The starting design is a 64-residue helical minibinder, and its target is a bacterial nucleotidyltransferase family protein.

Target sequence: MWECLYRFPALNLPAWYLGAGCVAQTIWNLAHDKVPGADILDYDLVYYDRDLSEARELDVSQAARALVADLAIELDVTNEARVHLWYPQRFGYRIQPYQSTEDAISTWPTTATAIGVRPSGRQLEVWAPFGTDDLFNLVVRPNRIQITPAICEAKVARWAARWPSLVTLGWEEGVGHPGLRRLDVPVGP

Starting design: NRKIKIAKKIIKRVKSGIIKPSEAFWIIVLLLKFLEDDDDDDDEETEEIKNELKKLFLSLIKKS

In silico complex, binder last:
Amino acid sequence: MWECLYRFPALNLPAWYLGAGCVAQTIWNLAHDKVPGADILDYDLVYYDRDLSEARELDVSQAARALVADLAIELDVTNEARVHLWYPQRFGYRIQPYQSTEDAISTWPTTATAIGVRPSGRQLEVWAPFGTDDLFNLVVRPNRIQITPAICEAKVARWAARWPSLVTLGWEEGVGHPGLRRLDVPVGP
Amino acid sequence: NRKIKIAKKIIKRVKSGIIKPSEAFWIIVLLLKFLEDDDDDDDEETEEIKNELKKLFLSLIKKS
Repeated sequence: MWECLYRFPALNLPAWYLGAGCVAQTIWNLAHDKVPGADILDYDLVYYDRDLSEARELDVSQAARALVADLAIELDVTNEARVHLWYPQRFGYRIQPYQSTEDAISTWPTTATAIGVRPSGRQLEVWAPFGTDDLFNLVVRPNRIQITPAICEAKVARWAARWPSLVTLGWEEGVGHPGLRRLDVPVGP
Repeated sequence: NRKIKIAKKIIKRVKSGIIKPSEAFWIIVLLLKFLEDDDDDDDEETEEIKNELKKLFLSLIKKS
């Protein structure tokens, strides 16, 4: 896991982070006395490039996967500037274009998993728009501004099965105005 | 207090060497951010944990 973090600077990607599941799942493994990298299958490399071409994103994905091919990880690579272009086909509704990688991370499904990290010299930069309290307290709290209850519930159910000490909060206990980032969603009464 | 218990558990595993040095940097940075974002400024135990994390962080930087 962490060796990939030190290799990614060589890609010279604009505004990149390693984020989401691998970050939170490492902490959850440690809290459950598991090996830090145990059963982490999804590594997310996200960046923000105004070159919106799909071909460029594919080239970046291939280069990033080649860079870590010896680590036996499954890397997902996403240009967050392009997400609004394909989001409706995959999820069934439109969203506002992201303004930065940090903006994209702020929409991720739960407060504990909305975290990105990247090296900065001999230090590590952390973007955690909801802080890290929920992560370290093993609280899974929905972030309702973009995703649907069904998507959130499905993810949380899988996590709760693997990490039974997680304190999983319901959709109504989540943060953010439901659907705030969605387009074509009526404002409530 | 639950935060403190989990932080101590993670610190012990980092200090025992069970966690690889490359993973230790990231975990230590997150723990420091977690404890710095805490508005509990009167807890001596929290300050001891912060100082311990800073020492570990410096030790790992010098080895890398």

The binder's second helix lays W26, I27, L30 and F34 against a largely hydrophobic surface that includes the target's W2, L30, L124, V126 and F136. Its first helix adds nonpolar contacts through I6 and I10, while K3, K9 and R13 form salt bridges with the target's D133 and D33. All structures here are computed, and each effect on binding is a judgment of the modelled interface rather than a measurement. Mutations are always in the binder, and each design is built on and compared with the current lead.

What happens to binding in the R2->N + V14->I + W26->A + F34->I design?

Result: It is predicted to go down. Before mutation, binder W26 covers the target's M1, W2, V23, T26 and L124, and F34 meets target T132 and F136, while R2 and V14 contribute little contact. The mutant cannot be placed reliably on the target. Losing both aromatic rings is a plausible cause, though the four mutations cannot be separated.

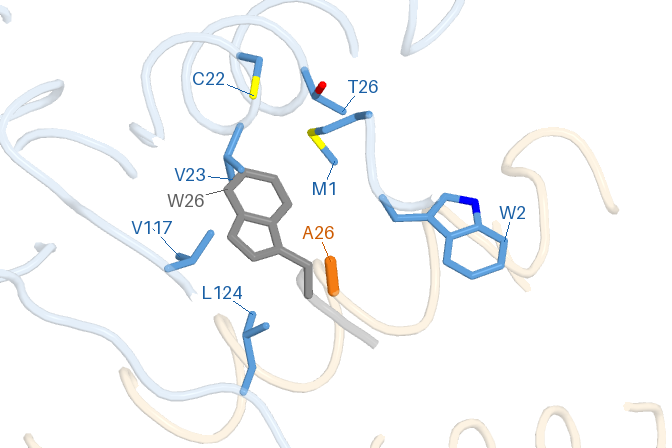
W26->A near target M1, W2, V23, T26 and L124, with the old side chain gray, the new one orange and target residues blue. Throughout, dashed lines are the polar contacts of just the one model drawn; the description keeps to bonds found in a majority of the models.

If F25->Y + D37->F went into the binder, would the complex be more or less stable?

Result: More stable, by prediction. Neither ring at position 25 holds a steady contact. Binder D37 had none either, but F37 rests against target A128, and binder F34 now reaches target L135. The new phenylalanine may extend the hydrophobic face of the second helix, although its effect is not isolated. Both mutations enter the current lead.

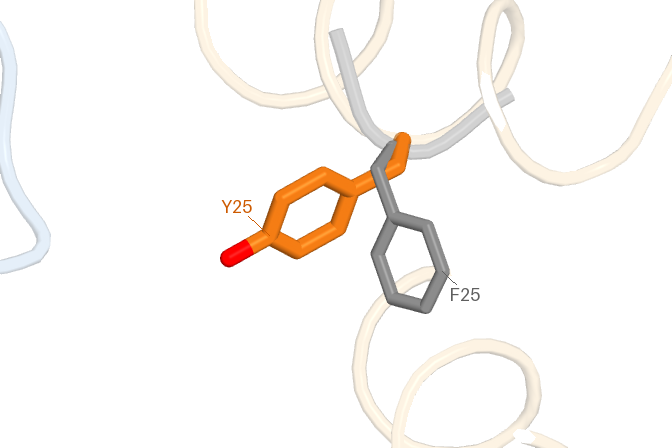
F25->Y, with the old binder laid onto the new pose and no target residue near enough to draw.

What happens to binding if we go with K33->Q?

Result: Predicted binding gets weaker. Binder K33 lies along target V126 and hydrogen-bonds to the backbone of target L124. With glutamine, no dependable binding arrangement emerges. Lysine's long chain and charged tip may suit this strand better than a shorter, neutral amide.

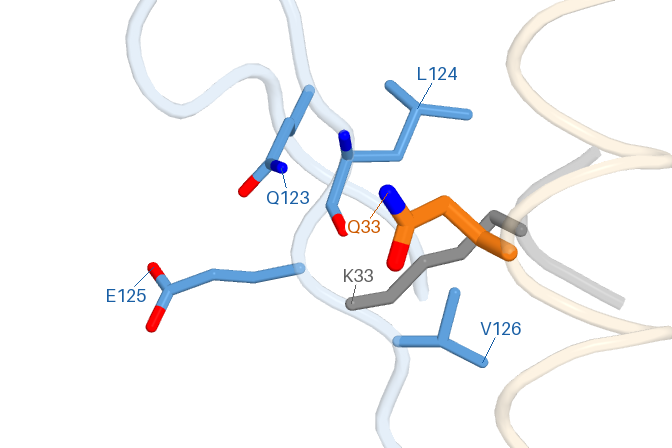
K33->Q beside target Q123, L124, E125 and V126.

How does the I6->V + I27->N design bind compared with the current lead?

Result: It is predicted to bind far more weakly. In the lead, binder I6 touches target F136 and binder I27 touches target P36. One mutation shortens a nonpolar side chain and the other introduces a polar one. The mutant's position on the target is uncertain, so the contacts cannot tell us which matters.

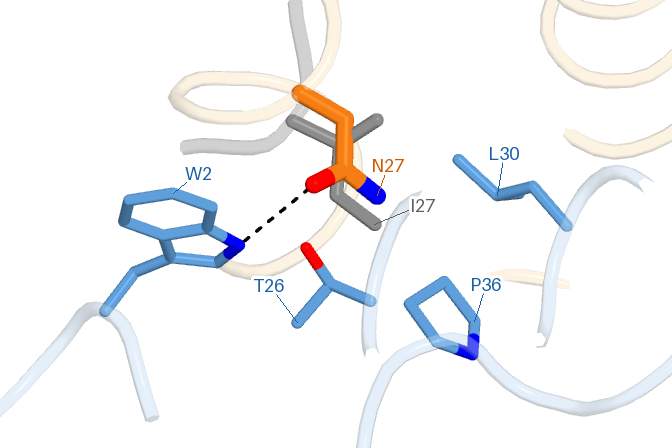
I27->N among target W2, T26, L30 and P36.

What happens to binding when the binder carries I6->F + I10->L + R13->N + I19->V?

Result: Computed binding stays about level. Binder F6 keeps the contact with target F136 and adds target I27 and L30. However, L10 only grazes target L30, and N13 gives up arginine's salt bridge to target D33 and hydrogen bond to the target K34 backbone. V19 still meets target P36. Gains and losses may cancel, and the lead is unchanged.

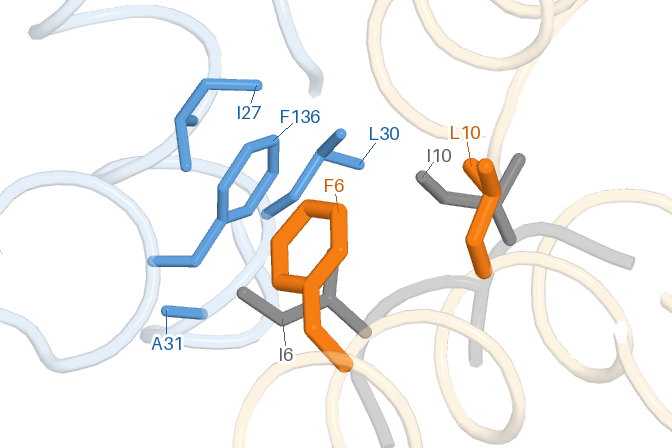
I6->F and I10->L near target I27, L30, A31 and F136.

Does K3->H + L30->D make this a weaker binder?

Result: Yes, far weaker in the prediction. Binder K3 had a salt bridge to target D133, a hydrogen bond to T132 and contact with F136, while binder L30 sat against target W2 and L124. The mutant finds no convincing placement. Histidine is shorter and mostly uncharged, and aspartate is costly to bury among nonpolar groups, so either could be responsible.

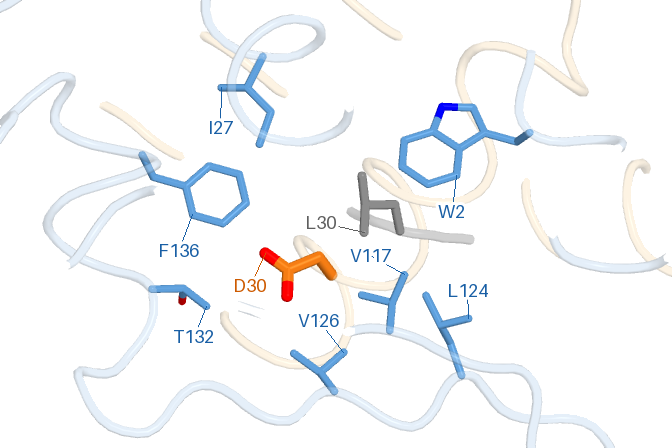
L30->D near target W2, I27, L124, V126 and F136.

Where does binding go in the I6->V + R13->Q + S22->F + F57->L design?

Result: It is predicted to go up. Binder S22 only brushed target E3, whereas F22 lies against target W2. V6 shifts from target F136 to A31 and L138. Q13 loses arginine's contacts with target D33 and K34 but hydrogen-bonds to the target L30 backbone, and position 57 stays out of contact. The new aromatic pairing is an appealing explanation, but the credit belongs to the group, and all four are carried forward.

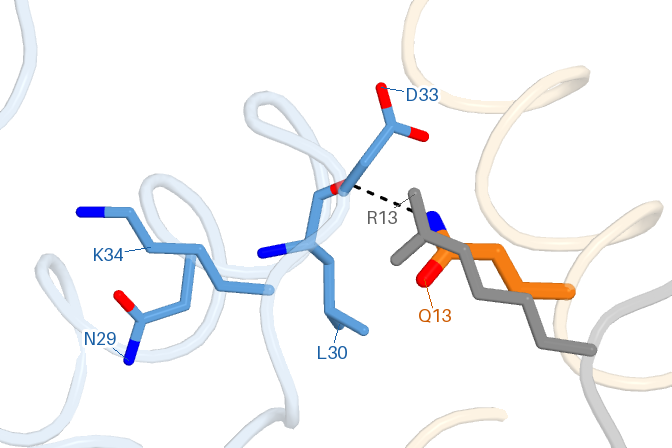
R13->Q beside target N29, L30, D33 and K34.

Would putting I27->N into the current lead make the complex more or less stable?

Result: Much more stable, as modelled. Binder I27 touched target W2, L30 and P36. Asparagine lets go of L30, keeps the other contacts and adds a hydrogen bond to W2, while binder V6 settles against target L30 and F136. A well-placed polar partner for the tryptophan may explain the gain.

Recall that V6 and N27 together fared badly before. The only differences now are Q13, F22 and L57, so the benefit evidently depends on context, perhaps on F22 sharing target W2. N27 joins the lead.

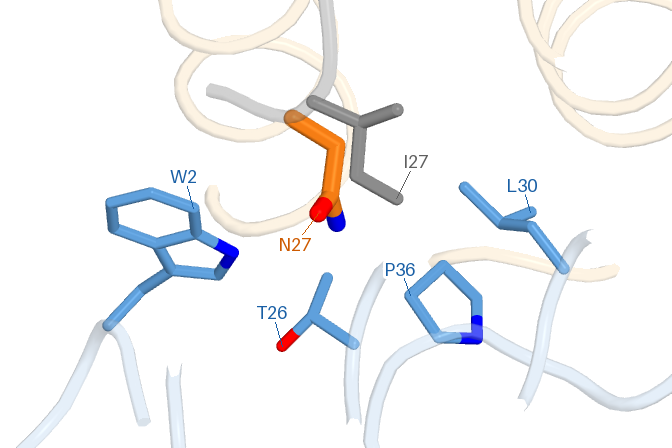
I27->N with target W2, T26, L30 and P36 around it.

Suppose we choose R2->Y + F22->Y + N27->T + F34->R: what happens to binding?

Result: Predicted binding gets much weaker. In the lead, binder R2 meets target F136 and N137, F22 covers target W2, E3 and Y6, and N27 bonds to W2. Binder F34 fills a pocket lined by target V23, I27, V126, T132, L135 and F136. The mutant has no trustworthy modelled fit. Arginine's charge seems ill suited to that greasy pocket, though the other mutations may contribute.

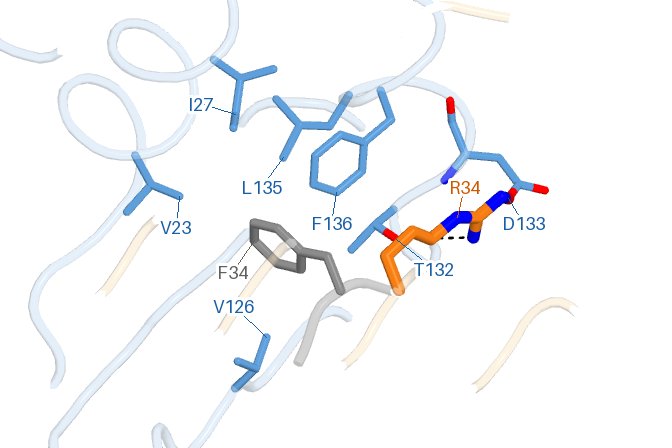
F34->R among target V23, I27, V126, T132, L135 and F136.

How does the K33->G design compare with the current lead?

Result: It is predicted to bind more weakly. Lysine rested on target V126, whereas glycine hardly reaches V126 or L124, and binder W26 loses target R122 and Q123. Glycine may also loosen the helix. Taken with the glutamine result, this suggests that lysine itself is useful here.

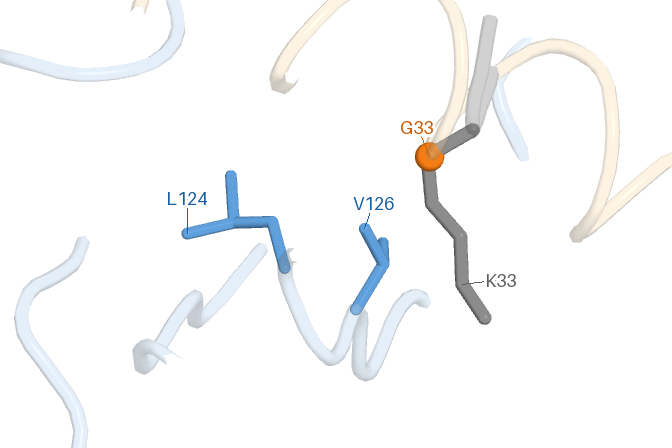
K33->G next to target L124 and V126.

What becomes of binding when the binder carries R2->L + F22->M + Y25->W + L30->V?

Result: Computed binding deteriorates sharply. Binder F22 and L30 both touched target W2, R2 lay against target F136 and N137, and Y25 had come to hydrogen-bond to the target R122 backbone. No reliable complex is obtained for the mutant. Losing a ring, a hydroxyl and leucine's reach could each matter, so a hydrophobic replacement is not automatically safe.

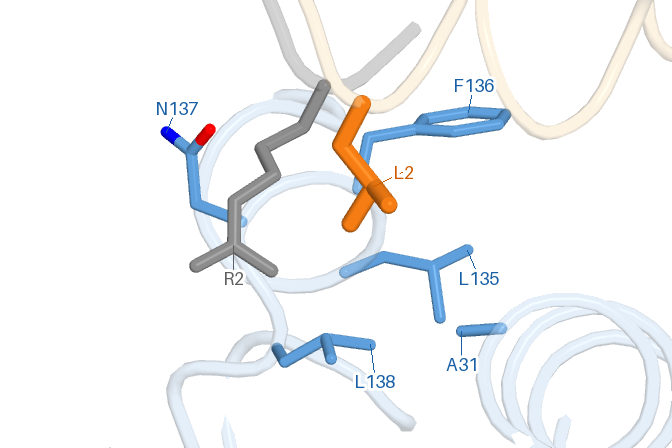
R2->L near target A31, L135, F136, N137 and L138.

Does I18->T + E23->Y + L31->M + K33->E weaken binding?

Result: Yes, greatly, according to the prediction. Binder T18 loses isoleucine's contact with target V35. Yet Y23 keeps target W2 and adds a hydrogen bond to E3, M31 keeps target F136, and E33 touches target L124 as well as V126. Elsewhere, binder Q13 loses its bond to the target K34 backbone, and N27 loses target P36. These contacts do not fully explain the drop, though reversing the charge at position 33 is a suspect.

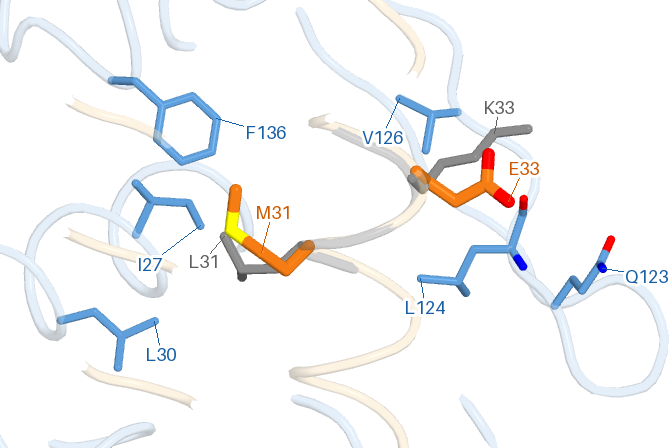
K33->E and L31->M near target I27, L30, L124, V126 and F136.

What happens to binding in the design with just W26->A?

Result: It is predicted to fall steeply. Binder W26 spans target W2, R122, Q123 and L124, while alanine retains only W2. Binder E23 and N27 also stop nestling against W2, and Y25 loses its bond to target R122. This single mutation suggests that the large ring both covers the target and holds its neighbours in place.

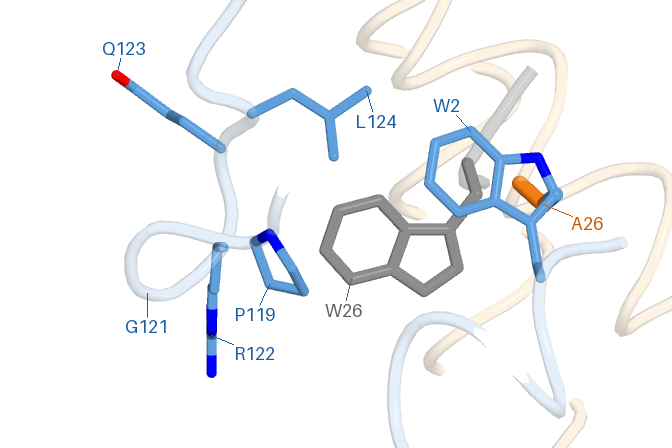
W26->A near target W2, P119, R122, Q123 and L124.

With Q13->N + F22->M + W26->V + D38->Q, would the complex be more or less stable?

Result: Far less stable, by prediction. The lead has both rings against target W2, binder Q13 bonded to the target K34 backbone, and binder D38 bonded to target T132. The mutant's placement is unresolved. Removing the charge of D38 near target D133 might relieve repulsion, but any benefit is hidden, plausibly by the loss of the rings.

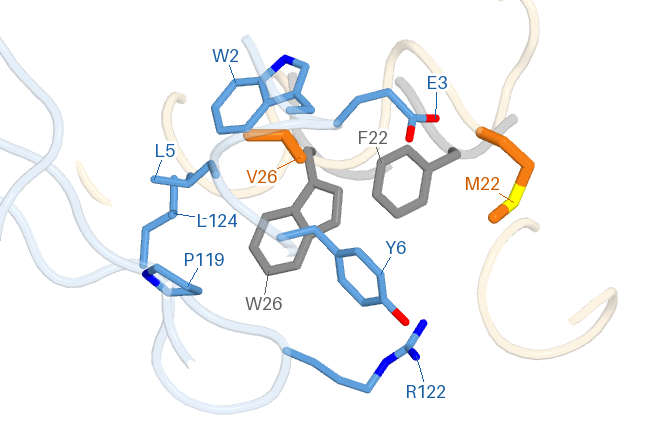
W26->V and F22->M, with the mutant laid onto the earlier design's pose near target W2, E3, Y6, R122 and L124.

And if we go with K3->M + W26->A, what happens to binding?

Result: Predicted binding gets far weaker. Binder M3 keeps contact with target F136 but cannot make lysine's salt bridge to D133 or hydrogen bond to T132. A26 again touches only target W2. Since W26->A is very damaging alone, we cannot tell how much the lysine matters.

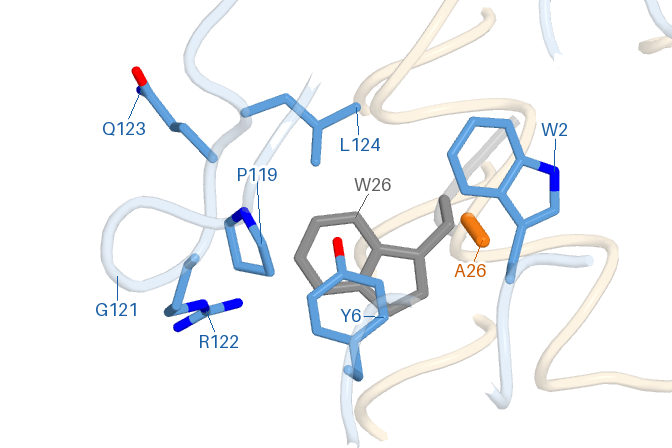
W26->A beside target W2, Y6, R122, Q123 and L124.

How does the R2->E + I19->M + N27->Y + F34->D design bind relative to the current lead?

Result: It is predicted to bind much more weakly. The mutations replace binder R2 at target F136 and N137, I19 at target P36, N27 at target W2, and F34 in its hydrophobic pocket. The mutant cannot be positioned with any certainty. Aspartate would bring a negative charge into that pocket near target D133, and tyrosine may crowd the asparagine's site, but neither effect is isolated.

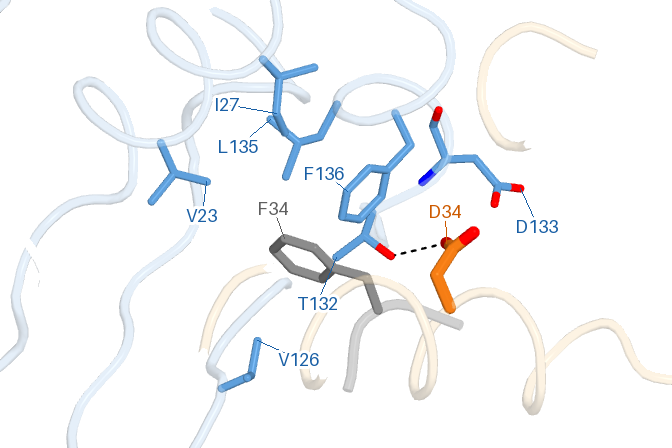
F34->D among target V23, I27, V126, D133, L135 and F136.

The best design overall carries I6->V + R13->Q + S22->F + F25->Y + I27->N + D37->F + F57->L. Its modelled interface is confident, and it is predicted to bind far better than the starting design.

Final design: NRKIKVAKKIIKQVKSGIIKPFEAYWNIVLLLKFLEFDDDDDDEETEEIKNELKKLLLSLIKKS

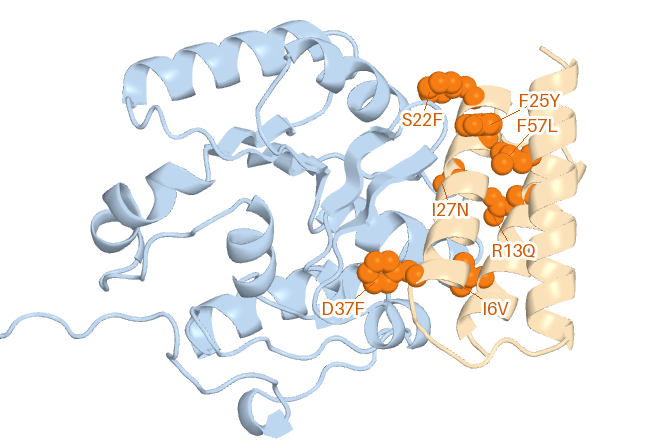
The whole final complex, with the target pale blue, the binder pale orange and side chains that differ from the start as orange spheres.

So what does this target want? The predictions favor a second helix with tryptophan at 26 against target W2 and R122 to L124, lysine at 33 along target V126, and asparagine at 27 bonding to target W2, the last only once Q13, F22 and L57 are present. Single mutations support these three choices.

On the weaker evidence of grouped mutations, they favor phenylalanine at 22 by target W2, leucine at 30 between target W2 and L124, phenylalanine at 34 in the pocket by target F136, and phenylalanine at 37 by target A128. Around this core, the best model keeps nonpolar residues at 6, 10, 18 and 19, hydrogen-bonding side chains at 13, 25 and 38, and lysines at 3 and 9 facing target D133 and D33.

The predictions argue against shrinking W26, replacing K33 or putting a charge at binder position 30 or 34, and against assuming that a mutation will behave the same way in every background.